# Refining a Minibinder Against a CPCC Domain, Edit by Edit

The target is the cysteine-rich CPCC domain-containing protein from Bacillota; the chain used here may be one domain of it. Structure predictions, not laboratory measurements, supply every contact and binding outcome described below.

Target sequence: MGYRCLCCGYLTLPVPDREAIGYICPVCFWENDVFLKKYTHKSACNRSLTLQEGEKNFIKFGACQERLVQYVREPKEEEIPPYYS

The site combines several surfaces. Strand residues Gly22, Tyr23, Ile24, Phe29 and Glu31 lie beside loop residues Pro14, Val15, Ile21, Pro26 and Phe35. A second loop contributes Ala44, Cys45, Asn46 and Arg47, and Gln65 leads to the helical residues Arg67, Leu68 and Tyr71. The site is therefore largely greasy, with exposed backbone, one acidic residue and two arginines.

The binder is a small helical protein that meets this site mainly through its helices 4, 5 and 6.

Starting binder sequence: NEKIKAVLEEMKNDPEFKKRAEKLIEALEKGDIKEMILVAGNSKFRQAFLRKLQEEDPKALEELFELKEKLYASMDDEEYDKFIAASVEAQNQ

The two are predicted to dock like this:
Amino acid sequence: MGYRCLCCGYLTLPVPDREAIGYICPVCFWENDVFLKKYTHKSACNRSLTLQEGEKNFIKFGACQERLVQYVREPKEEEIPPYYS
Amino acid sequence: NEKIKAVLEEMKNDPEFKKRAEKLIEALEKGDIKEMILVAGNSKFRQAFLRKLQEEDPKALEELFELKEKLYASMDDEEYDKFIAASVEAQNQ
């Protein structure tokens, strides 16, 4: 059982997001940024994308950055929150 | 840098982390930032190391992330993409 990635919403984090220092979600490739205070603040480690922009990119392209779509993987069954299924 | 090395020296006392701590110290001394990120990126080691560093010196943790951001900025798109993919692989061991 994993914890929710703030960008894609799948349960890919090994610990809660506030503890997942620098962890990169394998489904959307968002790098968890514990220094990020708001969803509209730019995340330097994510090419200055905001979390809001990363979410939109994931919906549109399948990754938080379009160029990274070739490296992502589908979420595992256990990574899909119950109400998504 | 000195606080970072001190934390790593402490982690060498744990047989589970000794080998990775030694590798990370070597990478730090060589200035091999890419290797530092990959070695420190292992999920279990990363959680222990970064949490301990955050507790003992949160400013040093911020400085490490600023260094990583500068490394990312120095990469072209292809190099960045491949490095991020390699970083995700390192999280799995």

Each round changes one or two binder residues in the incumbent, the best design so far. An edited design replaces the incumbent only if it is predicted to bind better.

## Round 1: glutamate 62 to serine, aspartate 81 to tyrosine

Verdict on this double variant: a predicted equivalent, so the starting design remains the incumbent. On helix 5, Glu62 rests against the target's Phe35, while Ser62 hardly reaches it. On helix 6, Asp81 forms a salt bridge with the target's Arg67; Tyr81 gives that up, hydrogen-bonds to Arg47 and still lies against Arg67 and Leu68. The new hydrogen bond may offset the lost charge pair, but the edits are not separated.

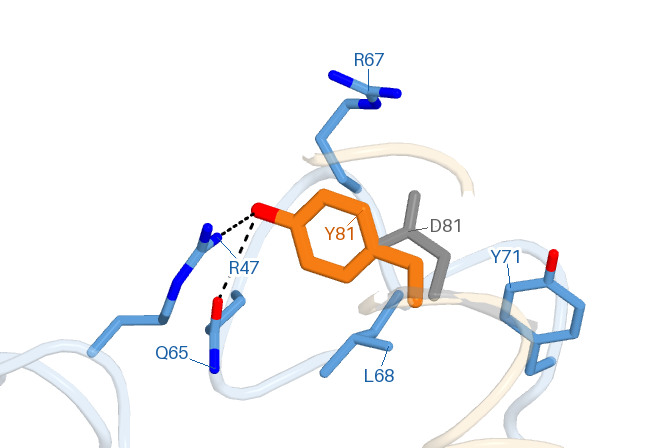
Aspartate 81 to tyrosine, with the old side chain in gray, the new one in orange and target residues Arg47, Gln65, Arg67, Leu68 and Tyr71 in blue. In every panel, a dashed line is a polar contact in that particular model; the text counts only contacts that most of the models share.

## Round 2: glutamate 78 to lysine

Set against the incumbent, the predicted affinity of this variant comes out even, and the edit is not carried forward. Glu78, on helix 6, only grazes the target's Arg67, and Lys78 makes no steady contact. Nearby, the binder's Asp81 loses its packing against Tyr71. Reversing the charge probably matters little because the side chain has so little to do at the interface.

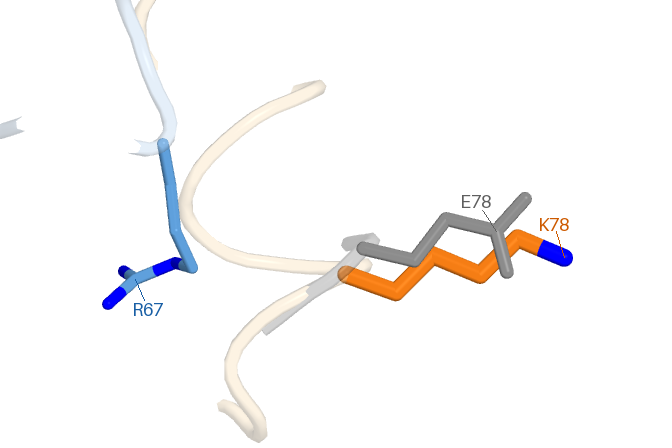
Glutamate 78 to lysine, shown with target residue Arg67.

## Round 3: glutamate 62 to leucine

This edit changes the binder at helix 5, and its predicted affinity for the target holds steady; the incumbent stays. Both Glu62 and Leu62 pack against the target's Phe35. Leucine is the more natural partner for an aromatic ring, yet it adds no new contact, and Asp81 again loses Tyr71. A plausible reading is that this position already gives most of what it can.

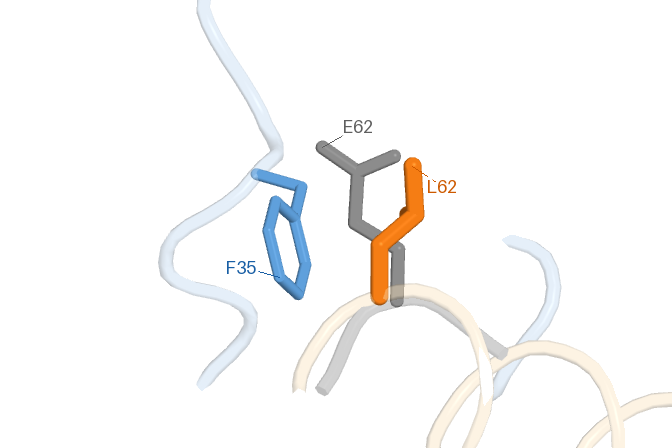
Glutamate 62 to leucine, shown with target residue Phe35.

## Round 4: glutamate 78 to arginine

The binder with Arg78 should bind the target about as avidly as the incumbent, which is kept. Like lysine in round 2, arginine finds no steady partner on the target. Elsewhere, the backbone of the binder's Tyr72 gains a hydrogen bond to Arg47, while Asp81 loses its packing on Tyr71. Two positively charged replacements now give the same result, consistent with a position at the margin of the interface.

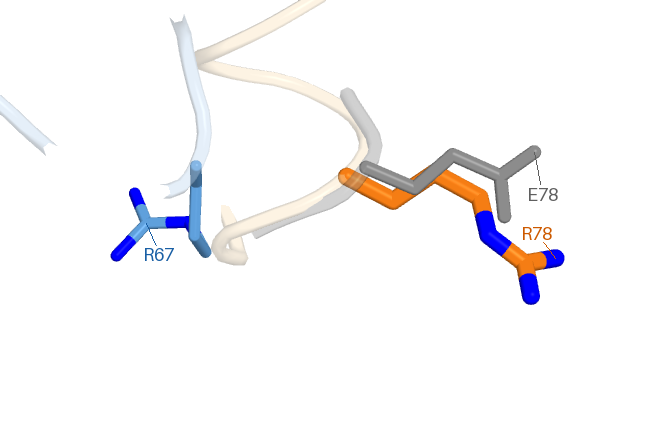
Glutamate 78 to arginine, shown with target residue Arg67.

## Round 5: arginine 46 to glutamine, glutamine 47 to valine

Verdict on this pair: an improved binder, by prediction, and the new incumbent. Both residues sit on helix 4. The side chain of Arg46 hydrogen-bonds to the backbone of the target's Ile21 and packs on Tyr23; Gln46 gives up Tyr23 but hydrogen-bonds to the backbone of both Ile21 and Gly22. Gln47 hardly meets Val15, whereas Val47 packs against it. Binder residue Gln54 also gains contact with Ile21. Valine's nonpolar side chain plausibly suits Val15, though the pair shares the credit.

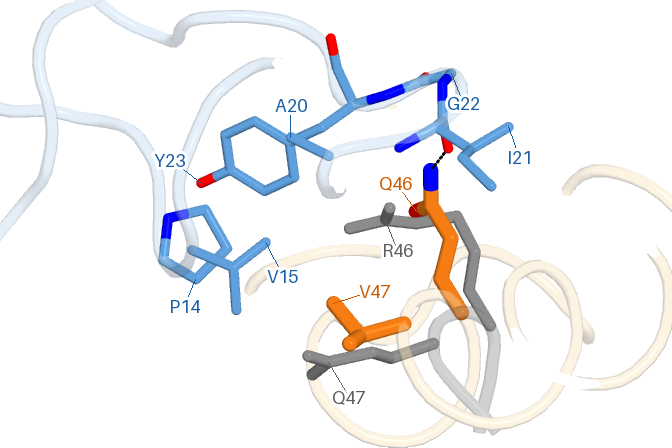
Arginine 46 to glutamine and glutamine 47 to valine, shown with target residues Pro14, Val15, Ala20, Ile21, Gly22 and Tyr23.

## Round 6: phenylalanine 65 to methionine

Compared with the incumbent, this variant's predicted affinity comes out ahead, and Met65 is carried forward. Phe65, on helix 5, packs on the target's Ile21, Gly22 and Phe35; Met65 keeps only Phe35. Meanwhile the binder's Asn42 gains packing on Tyr23 and Ile24 and a hydrogen bond to the backbone of Ile24. Gln46 loses its bond to Ile21, and Gln91 loses its packing on Tyr23 and its bond to the backbone of Ile24. The edit stands alone, so the gain belongs to it, but this exchange of contacts does not clearly explain why.

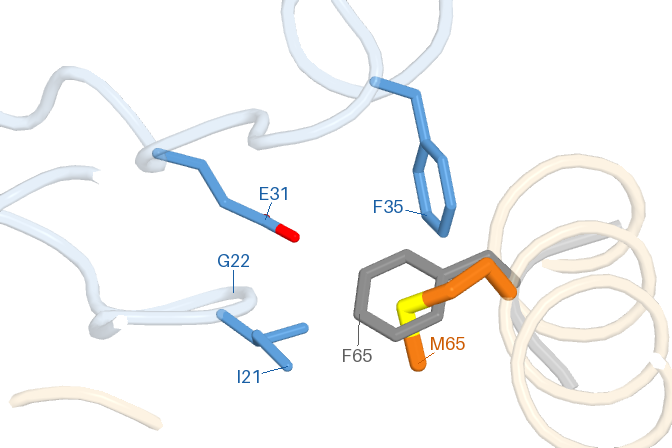
Phenylalanine 65 to methionine, shown with target residues Ile21, Gly22, Glu31 and Phe35.

## Round 7: valine 47 to tyrosine, glutamate 69 to valine

These two edits modify helices 4 and 5, and the binder's predicted affinity for the target falls; the incumbent stays. Locally, little seems amiss: Tyr47 still packs on the target's Val15, and Val69 holds Ala44 and adds Cys45. Farther off, Asn42 loses its contacts with Tyr23 and Ile24, while Gln46 and Gln91 regain earlier ones. The contacts do not account for the decline, and the edits cannot be told apart.

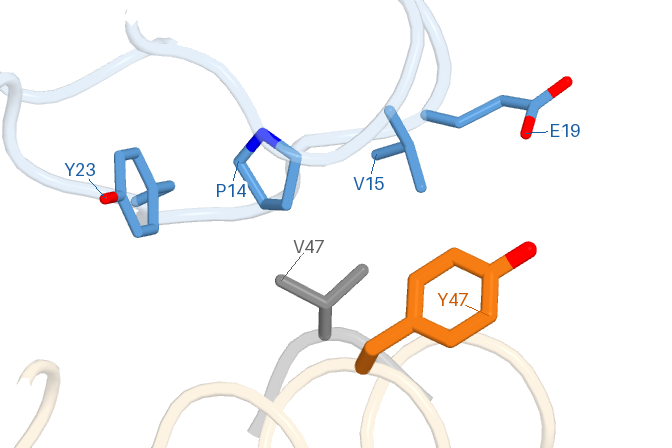
Valine 47 to tyrosine, shown with target residues Pro14, Val15, Glu19 and Tyr23.

## Round 8: leucine 61 to alanine, methionine 75 to phenylalanine

The binder with both edits should bind the target less avidly than the incumbent, which is retained. Leu61, on helix 5, packs on the target's Ile21 and Phe35; Ala61 touches neither steadily. Met75, in a loop, offers a backbone hydrogen bond to Arg47 that is absent with Phe75. The binder's Tyr72 loses its own backbone bond to Arg47, and Asp77 loses its salt bridge with Arg67. Alanine is probably too small to cover the greasy patch, though Phe75 may share the blame.

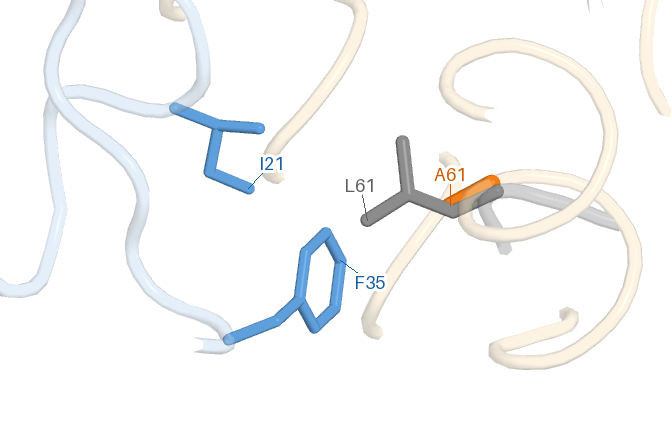
Leucine 61 to alanine, shown with target residues Ile21 and Phe35.

## Round 9: isoleucine 84 to phenylalanine

Verdict on Phe84: a badly impaired binder, according to the prediction, so the edit is dropped. Ile84, on helix 6, packs on the target's Ile24 and Phe29. Phe84 keeps both and adds Leu68, yet three binder residues on helix 5 lose ground: Leu61 leaves Ile21, while Glu62 and Met65 leave Phe35. The bulkier ring may gain its contact at the expense of its neighbors.

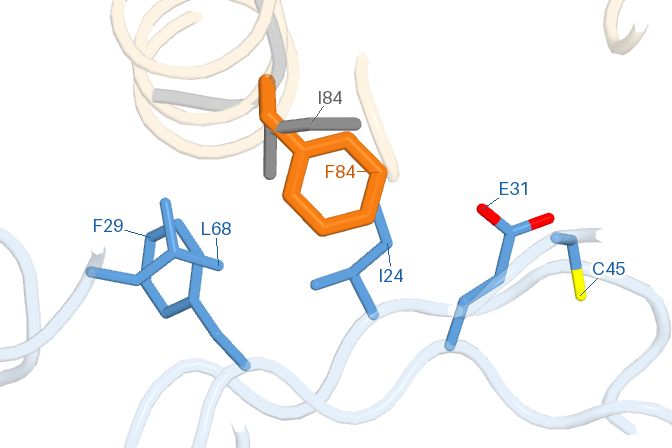
Isoleucine 84 to phenylalanine, shown with target residues Ile24, Phe29, Glu31, Cys45 and Leu68.

## Round 10: glutamine 91 to tyrosine

The predicted affinity of this variant comes out far behind the incumbent's, and Gln91 is kept. In the incumbent, Gln91 on helix 6 hydrogen-bonds to the target's Tyr23. Tyr91 has no steady target contact, although it too carries a polar group. Its larger, aromatic side chain may fit poorly here, but one missing contact hardly explains so large a drop.

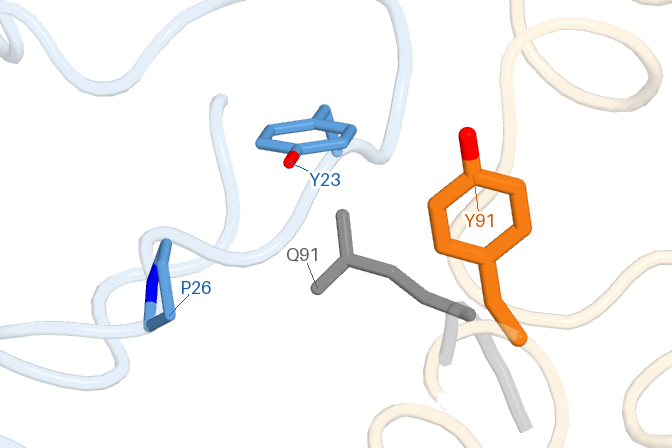
Glutamine 91 to tyrosine, shown with target residues Tyr23 and Pro26.

## Round 11: aspartate 81 to serine

With this helix 6 edit, the binder's predicted affinity for the target holds steady, and the incumbent remains. Asp81 packs on the target's Arg67 and Leu68 and forms a salt bridge with Arg67; Ser81 only skims Arg67, Leu68 and Tyr71. The binder's Tyr80 gains packing on Gln65 and Arg67, and Gln46 regains its bond to the backbone of Ile21, while Asn42 loses Tyr23 and Ile24. The gains may compensate for the missing charge pair.

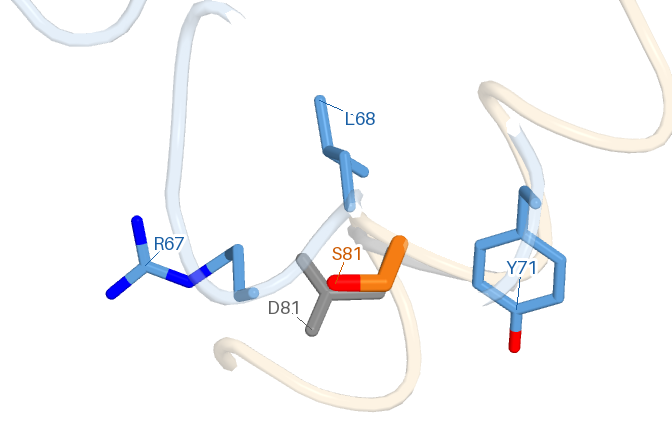
Aspartate 81 to serine, shown with target residues Arg67, Leu68 and Tyr71.

## Round 12: tyrosine 72 to leucine

The binder with Leu72 is expected to bind the target less avidly than the incumbent, so Tyr72 stays. On helix 5, Tyr72 hydrogen-bonds to the target's Glu31, packs on Cys45 and makes a backbone hydrogen bond to Arg47. All three vanish with leucine, as does Met75's backbone bond to Arg47. Leucine cannot replace the side-chain hydrogen bond to Glu31, a likely part of the cost.

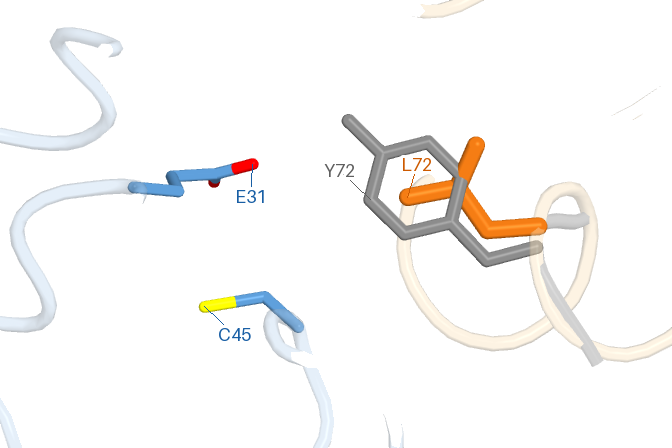
Tyrosine 72 to leucine, shown with target residues Glu31 and Cys45.

## Round 13: asparagine 42 to threonine, tyrosine 72 to glutamate

Verdict on this pair: a much impaired binder, in the model's estimate, and neither edit is kept. Asn42, in a loop, packs on the target's Tyr23 and Ile24 and hydrogen-bonds to the backbone of Ile24; Thr42 does none of this. Glu72 loses tyrosine's contacts and brings a negative charge close to the target's negative Glu31, where repulsion is likely. Ser43, Gln46 and Gln91 gain contacts with Pro14, Ile21 and Tyr23 respectively, but Arg51 loses Glu19. The share due to each edit is unknown.

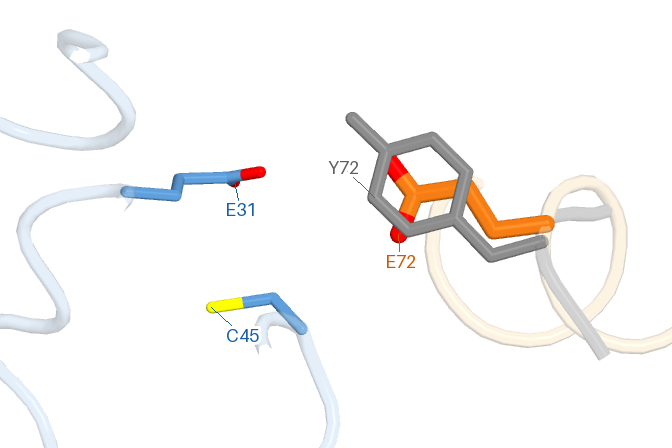
Tyrosine 72 to glutamate, shown with target residues Glu31 and Cys45.

## Round 14: lysine 68 to alanine

Against the incumbent, the predicted affinity of this variant comes out behind, and Lys68 is retained. Lys68, on helix 5, forms a salt bridge with the target's Glu31, which uncharged Ala68 cannot do. The binder's Tyr72 also loses its hydrogen bond to Glu31, and Leu61 and Glu62 lose their packing on Phe35. The missing charge pair probably contributes to the decline.

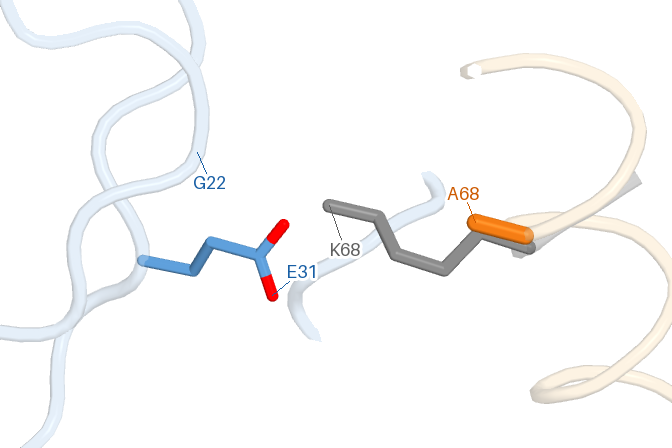
Lysine 68 to alanine, shown with target residues Gly22 and Glu31.

## Round 15: serine 43 to lysine

This edit alters the start of helix 4, and the binder's predicted affinity for the target rises; Lys43 joins the incumbent. Ser43 has no steady target contact, whereas Lys43 packs on Pro14, probably because its chain is longer. Gln46 regains the backbone of Ile21, Tyr72 packs on Glu31 and Gln91 returns to Tyr23. Asn42 loses its contacts with Tyr23 and Ile24, so those are evidently not essential to a gain.

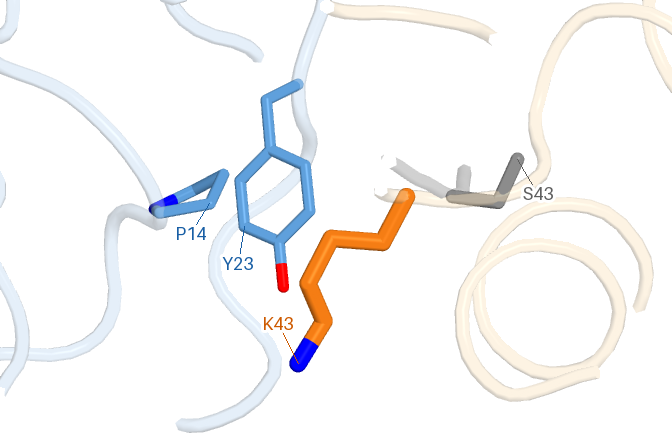
Serine 43 to lysine, shown with target residues Pro14 and Tyr23.

## Round 16: leucine 50 to isoleucine

The binder with Ile50 should bind the target as avidly as the incumbent, which therefore stands. Both side chains, on helix 4, pack on the target's Ile21, as might be expected of two nonpolar residues of equal size. Around them, Lys43 gains Tyr23, Gln46 loses the backbone of Gly22, and Leu61 loses Ile21 and Phe35.

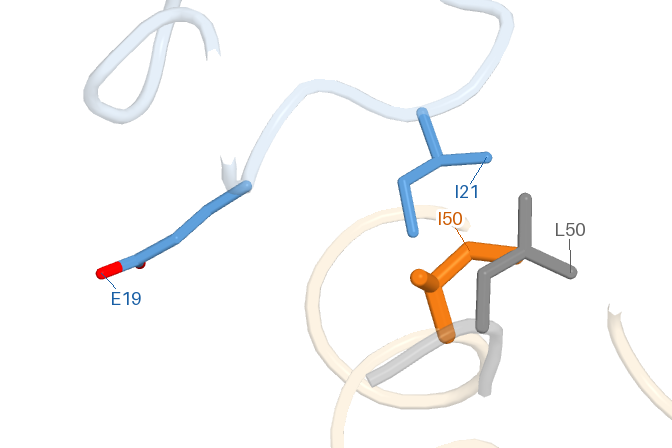
Leucine 50 to isoleucine, shown with target residues Glu19 and Ile21.

## Round 17: arginine 20 to lysine, glutamine 46 to histidine

Verdict on this double variant: a severely impaired binder, as predicted, and the incumbent is unchanged. Position 20, on helix 2, has no steady target contact before or after, and its positive charge is preserved. On helix 4, His46 still hydrogen-bonds to the backbone of Ile21 but only packs on Gly22, where Gln46 also forms a backbone hydrogen bond. That loss may contribute, but it seems small beside the drop, and the edits were not tested apart.

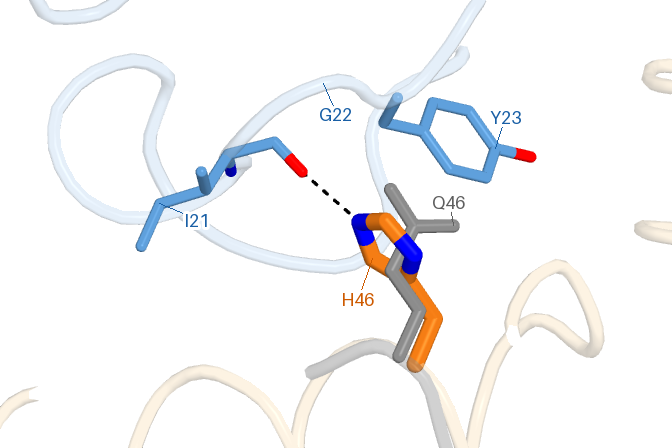
Glutamine 46 to histidine, shown with target residues Ile21, Gly22 and Tyr23.

## The final design

The overall best is the incumbent from round 15. It carries Lys43, Gln46, Val47 and Met65, and is predicted to bind far better than the starting design.

Final binder sequence: NEKIKAVLEEMKNDPEFKKRAEKLIEALEKGDIKEMILVAGNKKFQVAFLRKLQEEDPKALEELMELKEKLYASMDDEEYDKFIAASVEAQNQ

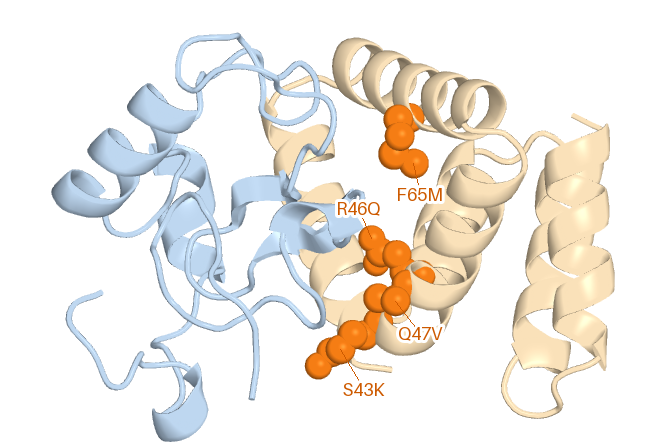
The whole final complex, with the target in pale blue, the binder in pale orange and the side chains that differ from the start as orange spheres.

## What this target wants from a binder

The predictions favor a helix 4 that follows the target's Pro14 to Gly22 stretch closely. Position 43 benefits from a side chain long enough to reach Pro14. Glutamine at 46 and valine at 47 improve the design together, so their separate worth is unknown. Position 50 needs a nonpolar residue against Ile21, and leucine and isoleucine serve equally.

On helix 5, methionine is favored over phenylalanine at 65, and Leu61 appears useful against Ile21 and Phe35, though its only test came with a second edit. Glu31 calls for a positive charge at 68 and a tyrosine at 72; leucine at 72 costs affinity, and glutamate there risks repulsion.

On helix 6, the predictions strongly favor keeping Ile84 against Ile24 and Phe29, and Gln91 near Tyr23. Tolerance is greater at 62, 78 and 81, where changes leave predicted binding about level, although one of the tests at 62 and at 81 was shared.

The main things to avoid are extra bulk at 84 or 91, loss of the charge pair with Glu31, and the assumption that more local contacts mean a better binder: Phe84 gains one and fares far worse, while Met65 gives up two and fares better.